Mutating an antibody Fv against an Actinomycetes carrier domain-containing protein

The target was a carrier domain-containing protein from Actinomycetes: MTEIDQGGLSRAEVEKRVAAIWSDVLHMPQDRPDATFFELQGQSISAVRIITRIEDELGVVVDVGLIFEDPDLATFTAAVVAAAGQDAQAAKPA

The starting Fv, with its heavy chain (HC) and light chain (LC) each numbered sequentially, was: VH: QVQLVQSGAEVKKPGSSVKVSCKASGGTFSIFGVHWVRQAPGQGLEWMGIILPIFDFAYYNQRFKGRVTITADESTSTAYMELSSLRSEDTAVYYCARDDLIGDYFLPGAVWGQGTLVTVSS VL: DIVMTQTPLSLSVTPGQPASISCRSSQSLLGGGGINALHWYLQKPGQSPQLLIYEASNRASGVPDRFSGSGSGTDFTLKISRVEAEDVGVYYCMQTGGRSYTFGQGTKLEIK

Computed backbone of the complex, before any changes:
């Protein structure tokens, strides 16, 4: 696998679990894969649930402001993957 | 049994600022959004914005862009709303309101403060 | 912003009679899982608003069962099966399906 993440979780596994969390919390219908956070009626408590589950399950700290910029799943997932890479980079010895 | 107690009435001059407090007692403070809503005399309700205390993150109605700042202090379970560059049309009762959950059901504005009258006059 | 339109803006009801208040949104409030982001509040004279109905049809704690909410998408109704004197006040619908939350104009309910 050419996409092994340096923190122990692959990029593909991060993407899969972010999609699961997002879809579960926002009740994302299968016929609207490009719907944004607010289009899925995301609000304060759904943002709390998504961000805390990502931290608990993946160990990735994500800036909550990113979700209130009204991303779709693909955009939000890219932000989480980027944050996961930063955590892995910070943990490496020089 | 959550209660929200707001600071007292204020009289302000045009061009000044006001900061209203909203202290929560009982229950968990950090995970529930706290909204600010105002009501001009004889008028309806207008949503101003929300703070998520757990993230120290505020999100605003664009109508107030740059004039409203919403903050929270978790150590005192208190939310604040500051409105700047006051004008006479900002005379209103300002309410805080907190969200709740029952199971998976979202209850926006489940609990309200008593309201704070802000009067802007020269 | 999603515009919320209430009708009527005022109604006067004989005690014991039913009342019905309509709320229309400029955009659908129906979300994932079949949940409508529409809520009803009552502001009694001299009081803060209080939540009556959340997610279109669920009564908040302590709200009498003579209050009911219905509707989906863009059209919603609050009904009071038998109006009592304590029901006097202004009723607001509110949406949480958009970027900013918005209220209807309010419906003032009076007793004849």

All structures and binding effects here were computed rather than measured, and could be mistaken.

Step 1 tried LC Thr96Asn in CDR-L3, where the threonine had no stable contact with the target. Predicted binding was essentially unchanged, and the starting design remained the reference, meaning the best design so far. The asparagine lay against target Gln43 and made a backbone hydrogen bond with it, perhaps gaining no more than it cost to strip water from these polar groups.

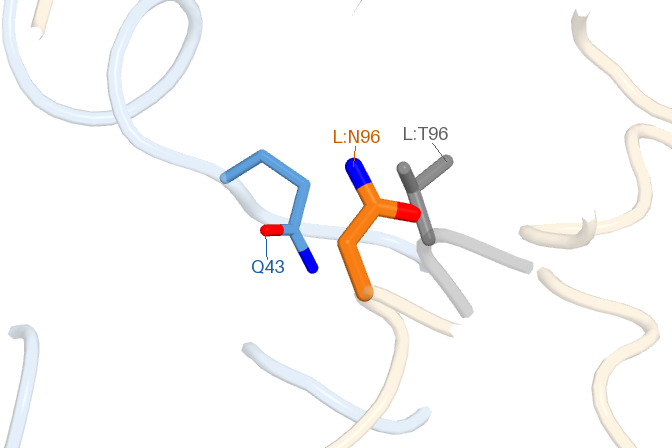
LC Thr96Asn beside target Gln43, with the old side chain in gray, the new one in orange and the target in blue. Here and below, any dashes link polar atoms that lie close in one sampled model; a bond that most other predictions lack is treated as absent in the text.

Step 2 paired HC Ile31Asp in CDR-H1 with LC Ala37Gly in CDR-L1. The isoleucine had grazed target Ile45 and Val48, and the alanine target Gln41. Predicted binding improved, and both mutations entered the reference. The aspartate made no lasting contact and the glycine still only brushed Gln41, but HC Ile54 now rested on target Val48. The loops may have settled more favorably, though neither mutation could be credited alone.

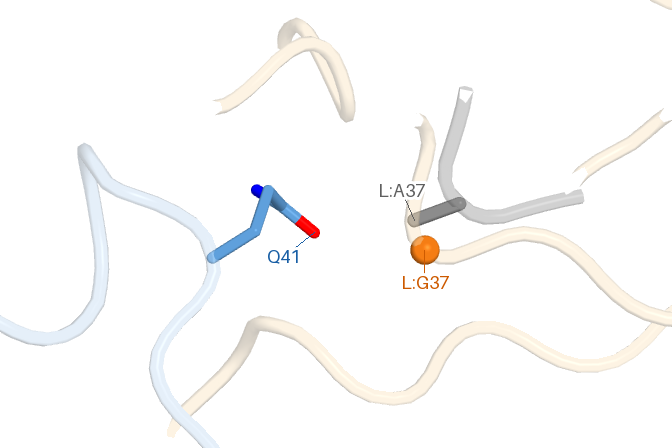
LC Ala37Gly beside target Gln41.

Step 3 made LC Arg99Lys in CDR-L3, where the arginine had lain against target Phe38. The mutation was predicted to be tolerated, without benefit, and was not kept. Lysine touched target Phe38 and Asp70, suggesting that either long, positively charged side chain could serve here.

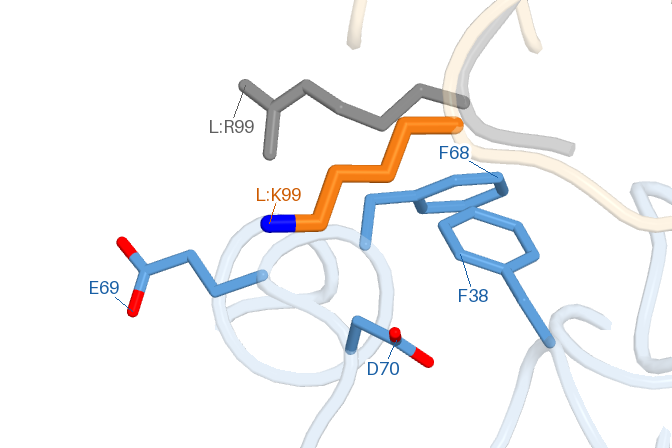
LC Arg99Lys with target Phe38, Phe68, Glu69 and Asp70.

Step 4 combined HC Asp31Trp with LC Leu30Tyr and LC Gly37Thr in CDR-L1. The aspartate had no regular partner, the leucine had skimmed target Glu39 and Gln41, and the glycine had just reached Gln41. The modelled interaction was about as strong as before, so the reference stood. Tryptophan met target Val48, tyrosine grazed Gln41, and threonine hydrogen-bonded to Gln41 and leaned on Gln43. Other contacts formed nearby, but HC Leu52 and HC Asp99 let go of target Ser44, and HC Ile54 left Val48. Gains and losses may have cancelled.

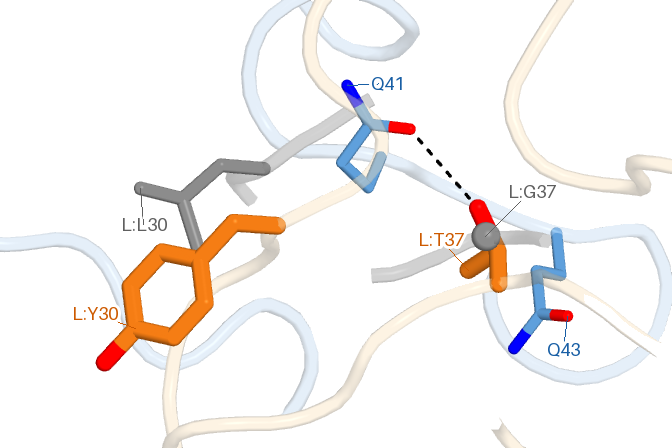
LC Gly37Thr and LC Leu30Tyr with target Gln41 and Gln43.

Step 5 altered CDR-L3 with LC Thr96Asn, Gly97Phe and Gly98Thr. The old residues had touched the target only lightly: Thr96 at Gly42 and Gln43, Gly97 at Phe38 and Gln41, and Gly98 at Phe38. This design was predicted to bind more weakly and was dropped. Asparagine again bonded to target Gln43, phenylalanine reached Glu39, and threonine hardly met Phe38, while HC Asp104 lost its salt bridge to target Arg49. Replacing adjacent glycines may have restricted the shapes available to the loop.

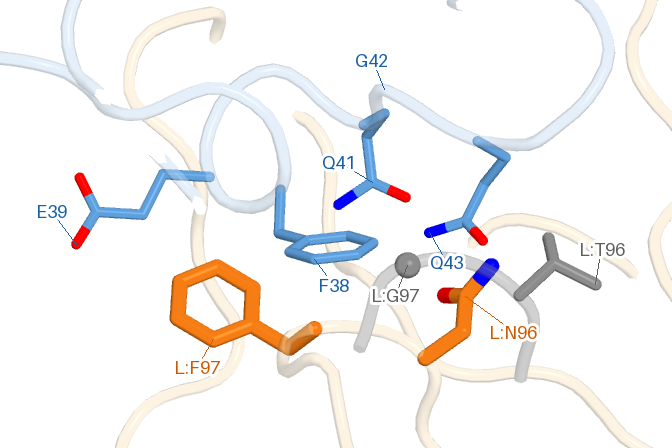
LC Thr96Asn and LC Gly97Phe with target Phe38, Glu39, Gln41, Gly42 and Gln43.

Step 6 tried just LC Thr96Asn and LC Gly98Thr, replacing the same light contacts with target Gly42, Gln43 and Phe38. Predicted binding was reduced, and neither was kept. Both new residues made only glancing contact. Despite new polar links elsewhere, HC Tyr59 left target Phe68 and the salt bridge to target Arg49 was again lost. Since Thr96Asn alone had been tolerated in the starting design, suspicion fell on Gly98Thr, although it was never tested separately.

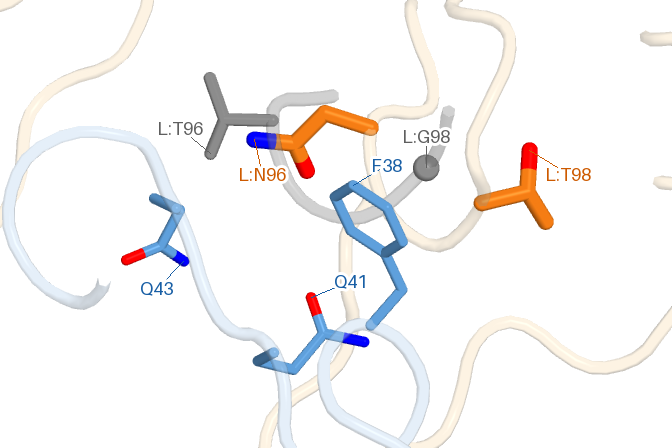
LC Thr96Asn and LC Gly98Thr with target Phe38, Gln41 and Gln43.

Step 7 made HC Phe57Met in CDR-H2, where the ring had covered target Val64, Gly65 and Phe68. The mutation was predicted to be damaging and was discarded. Methionine held Gly65 and Phe68 but not Val64. HC Phe55 also came away from target Ile51 and Thr52, and HC Asp99 from target Ser44. A flat, rigid ring probably supported this hydrophobic patch better than a flexible chain.

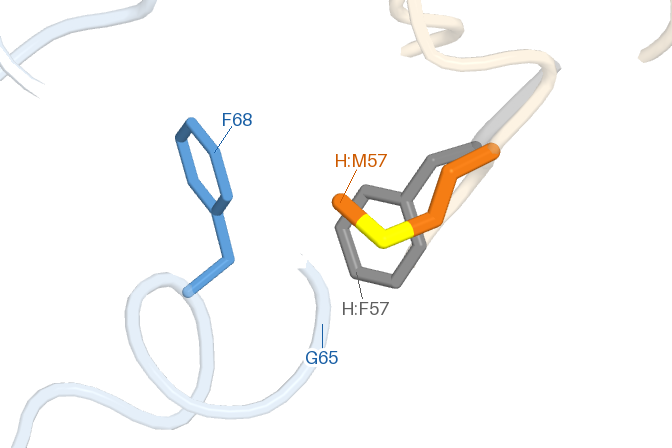
HC Phe57Met with target Gly65 and Phe68, the old binder superimposed on the new pose.

Step 8 introduced HC Asp99Arg in CDR-H3, where the aspartate had hydrogen-bonded to target Ser44. The modelled interaction got far weaker, and the aspartate stayed. Arginine bonded to target Gln43 instead, and the contacts of HC Ile54, Phe55 and Asp104 with target Val48, Thr52 and Arg49, respectively, disappeared. A short carboxylate is a good acceptor for serine, and the longer, oppositely charged residue probably disturbed the surrounding fit.

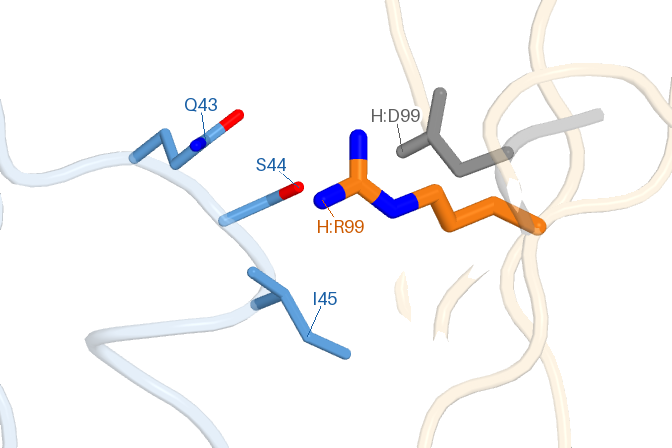
HC Asp99Arg with target Gln43, Ser44 and Ile45.

Step 9 made LC Gly32Val in CDR-L1, where the glycine had only skirted target Leu26, His27 and Leu40. The variant was predicted to bind more tightly and became the reference. Valine nestled against target Pro29, Ala35, Glu39 and Leu40, and its backbone hydrogen-bonded to that of Glu39. Filling this underused surface with a compact hydrophobic group apparently outweighed losing the salt bridge between HC Asp104 and target Arg49, so that loss alone was unlikely to explain the earlier setbacks.

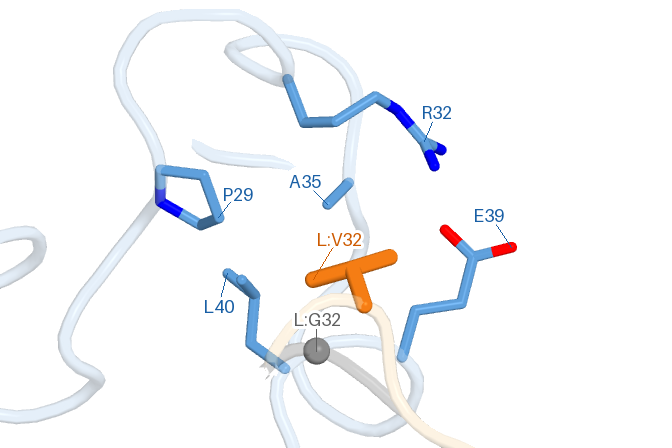
LC Gly32Val with target Pro29, Arg32, Ala35, Glu39 and Leu40, the old binder superimposed on the new pose.

Step 10 joined HC Phe32Leu in CDR-H1 with LC Gly97Phe. The old phenylalanine had rested on target Ile45, and the glycine had grazed target Phe38. Predicted binding was reduced, so the pair was set aside. Leucine still met Ile45 and the new LC ring lay on target Gln41, so the contacts did not explain the decline. Gly97Phe had also featured in step 5, but was isolated in neither.

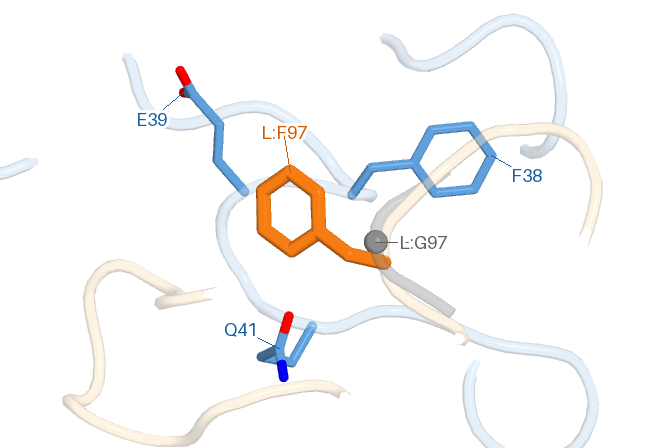
LC Gly97Phe with target Phe38, Glu39 and Gln41.

Step 11 brought together HC Gly109Leu in CDR-H3, LC Gly33Gln in CDR-L1 and LC Arg99Lys. Neither glycine had engaged the target consistently, while the arginine had touched target Phe38 and formed a salt bridge with Glu69. The combination was predicted to be advantageous, and all three were carried forward. Glutamine hydrogen-bonded to the backbone of target Leu26 and Leu40 and lay against Leu40, and neighboring LC Val32 reached target Arg32. Lysine preserved the arginine's contacts, and the new leucine found no stable partner. The glutamine's anchoring was therefore the likeliest contributor, though this was not tested alone.

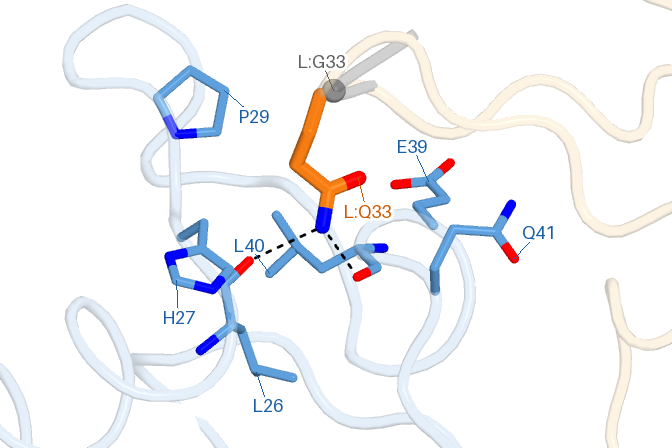
LC Gly33Gln with target Leu26, His27, Pro29, Glu39, Leu40 and Gln41.

Step 12 tried HC Leu52Phe and HC Tyr59His in CDR-H2, along with LC Gly37Ala. The leucine had contacted target Ser44 and Phe68, the tyrosine Phe68, and the glycine, faintly, Gln41. The design was predicted to bind far more weakly and was dropped. Phenylalanine kept the leucine's partners and added target Val48, and histidine stayed on Phe68. Alanine had no stable contact, and LC Leu29 lost its backbone hydrogen bond to target Gln41. Crowding at HC position 52 or poorer hydrophobic cover from histidine was possible, but the contacts did not account for so large a drop.

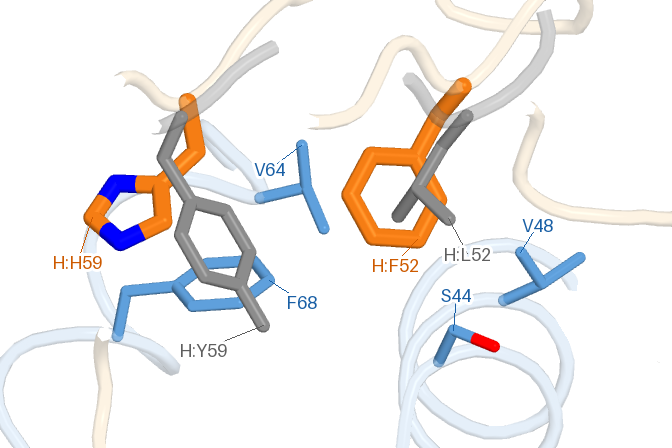
HC Leu52Phe and HC Tyr59His with target Ser44, Val48, Val64 and Phe68.

Step 13 made HC Phe32Tyr, adding a hydroxyl to the ring that sat on target Ile45. Predicted binding was about the same, and the reference kept phenylalanine. Tyrosine also sat on Ile45, its hydroxyl seemingly neither helping nor interfering.

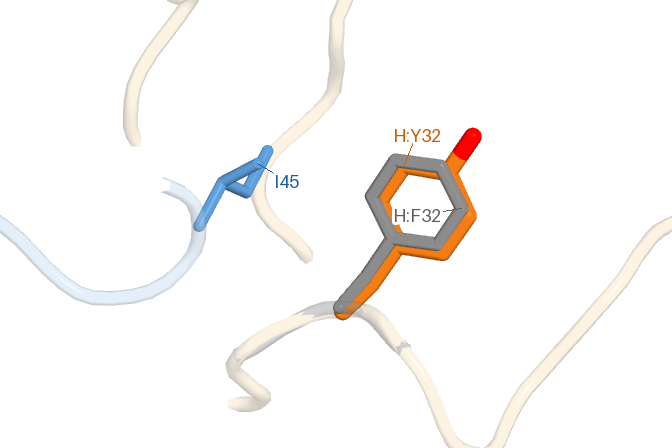
HC Phe32Tyr beside target Ile45.

Step 14 paired HC Leu52Glu with HC Tyr59Asp. Both old residues had leaned on target Phe68, and the leucine also on Ser44. The pair was predicted to be severely damaging and was rejected. Glutamate hydrogen-bonded to Ser44, but neither acid held Phe68, and HC Phe55 slipped off target Thr52. Charged groups were probably poor replacements for the nonpolar surfaces around the target's aromatic ring.

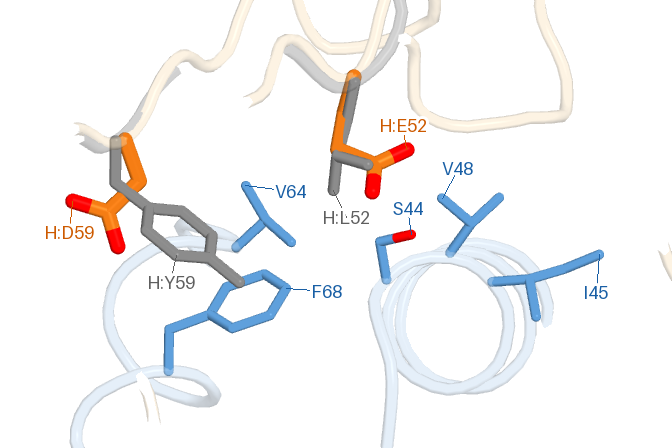
HC Leu52Glu and HC Tyr59Asp with target Ser44, Ile45, Val48, Val64 and Phe68.

Step 15 combined HC Phe57Met with LC Val32Lys. The phenylalanine had covered target Val64, Gly65 and Phe68, and the valine target Pro29, Arg32, Ala35, Glu39 and Leu40. The modelled interaction got weaker, leaving the reference in place. Methionine lost Gly65. Lysine kept Ala35 and Glu39, including the backbone bond, but gave up Pro29 and Leu40 and brought its positive charge close to target Arg32. Repulsion may have contributed, although Phe57Met had already reduced predicted binding by itself.

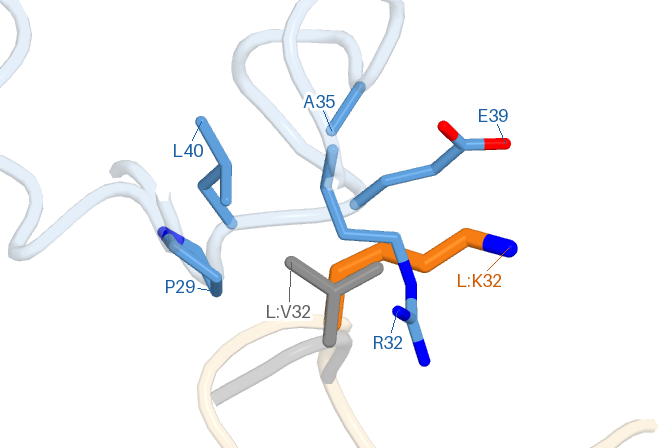
LC Val32Lys with target Pro29, Arg32, Ala35, Glu39 and Leu40.

The best design overall came from step 11 and was predicted to bind far more tightly than the start, with a confidently modelled interface. It carried HC Ile31Asp and Gly109Leu, together with LC Gly32Val, Gly33Gln, Ala37Gly and Arg99Lys.

Its sequence was: VH: QVQLVQSGAEVKKPGSSVKVSCKASGGTFSDFGVHWVRQAPGQGLEWMGIILPIFDFAYYNQRFKGRVTITADESTSTAYMELSSLRSEDTAVYYCARDDLIGDYFLPLAVWGQGTLVTVSS VL: DIVMTQTPLSLSVTPGQPASISCRSSQSLLGVQGINGLHWYLQKPGQSPQLLIYEASNRASGVPDRFSGSGSGTDFTLKISRVEAEDVGVYYCMQTGGKSYTFGQGTKLEIK

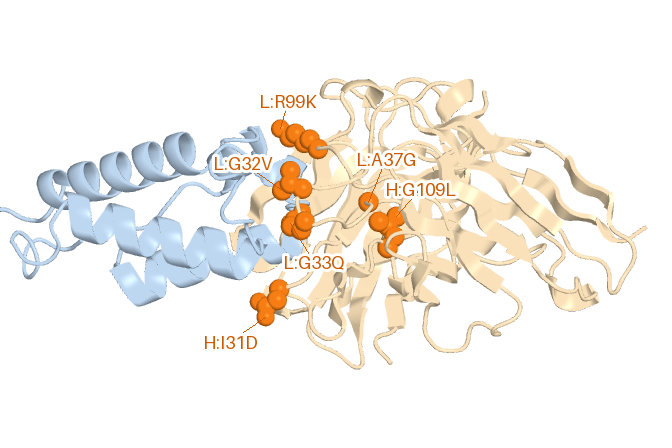
The whole final complex, with the target in pale blue, the binder in pale orange and the side chains that differ from the start as orange spheres.

Overall, the predictions favored a hydrophobic CDR-H2 over target Val48, Ile51, Val64 and Phe68, built from aliphatic HC Leu52 and Ile54 and aromatic HC Phe55, Phe57 and Tyr59. Target Ile45 was covered by HC Leu101, HC Phe106 and either phenylalanine or tyrosine at HC position 32, while target Ser44 was well served by the short acid HC Asp99. The favored LC had compact, nonpolar Val32 beside target Pro29 and Leu40, Gln33 bonding to the target backbone, backbone hydrogen bonds from Leu29 and Ile35 to target Gln41, and lysine or arginine at position 99 near target Phe38 and Glu69.

The predictions argued against arginine at HC position 99 and methionine at HC position 57. On the less direct evidence of combined mutations, they also disfavored acids at HC positions 52 and 59, the phenylalanine and histidine pair there, lysine at LC position 32, and larger residues in place of LC Gly97 and Gly98.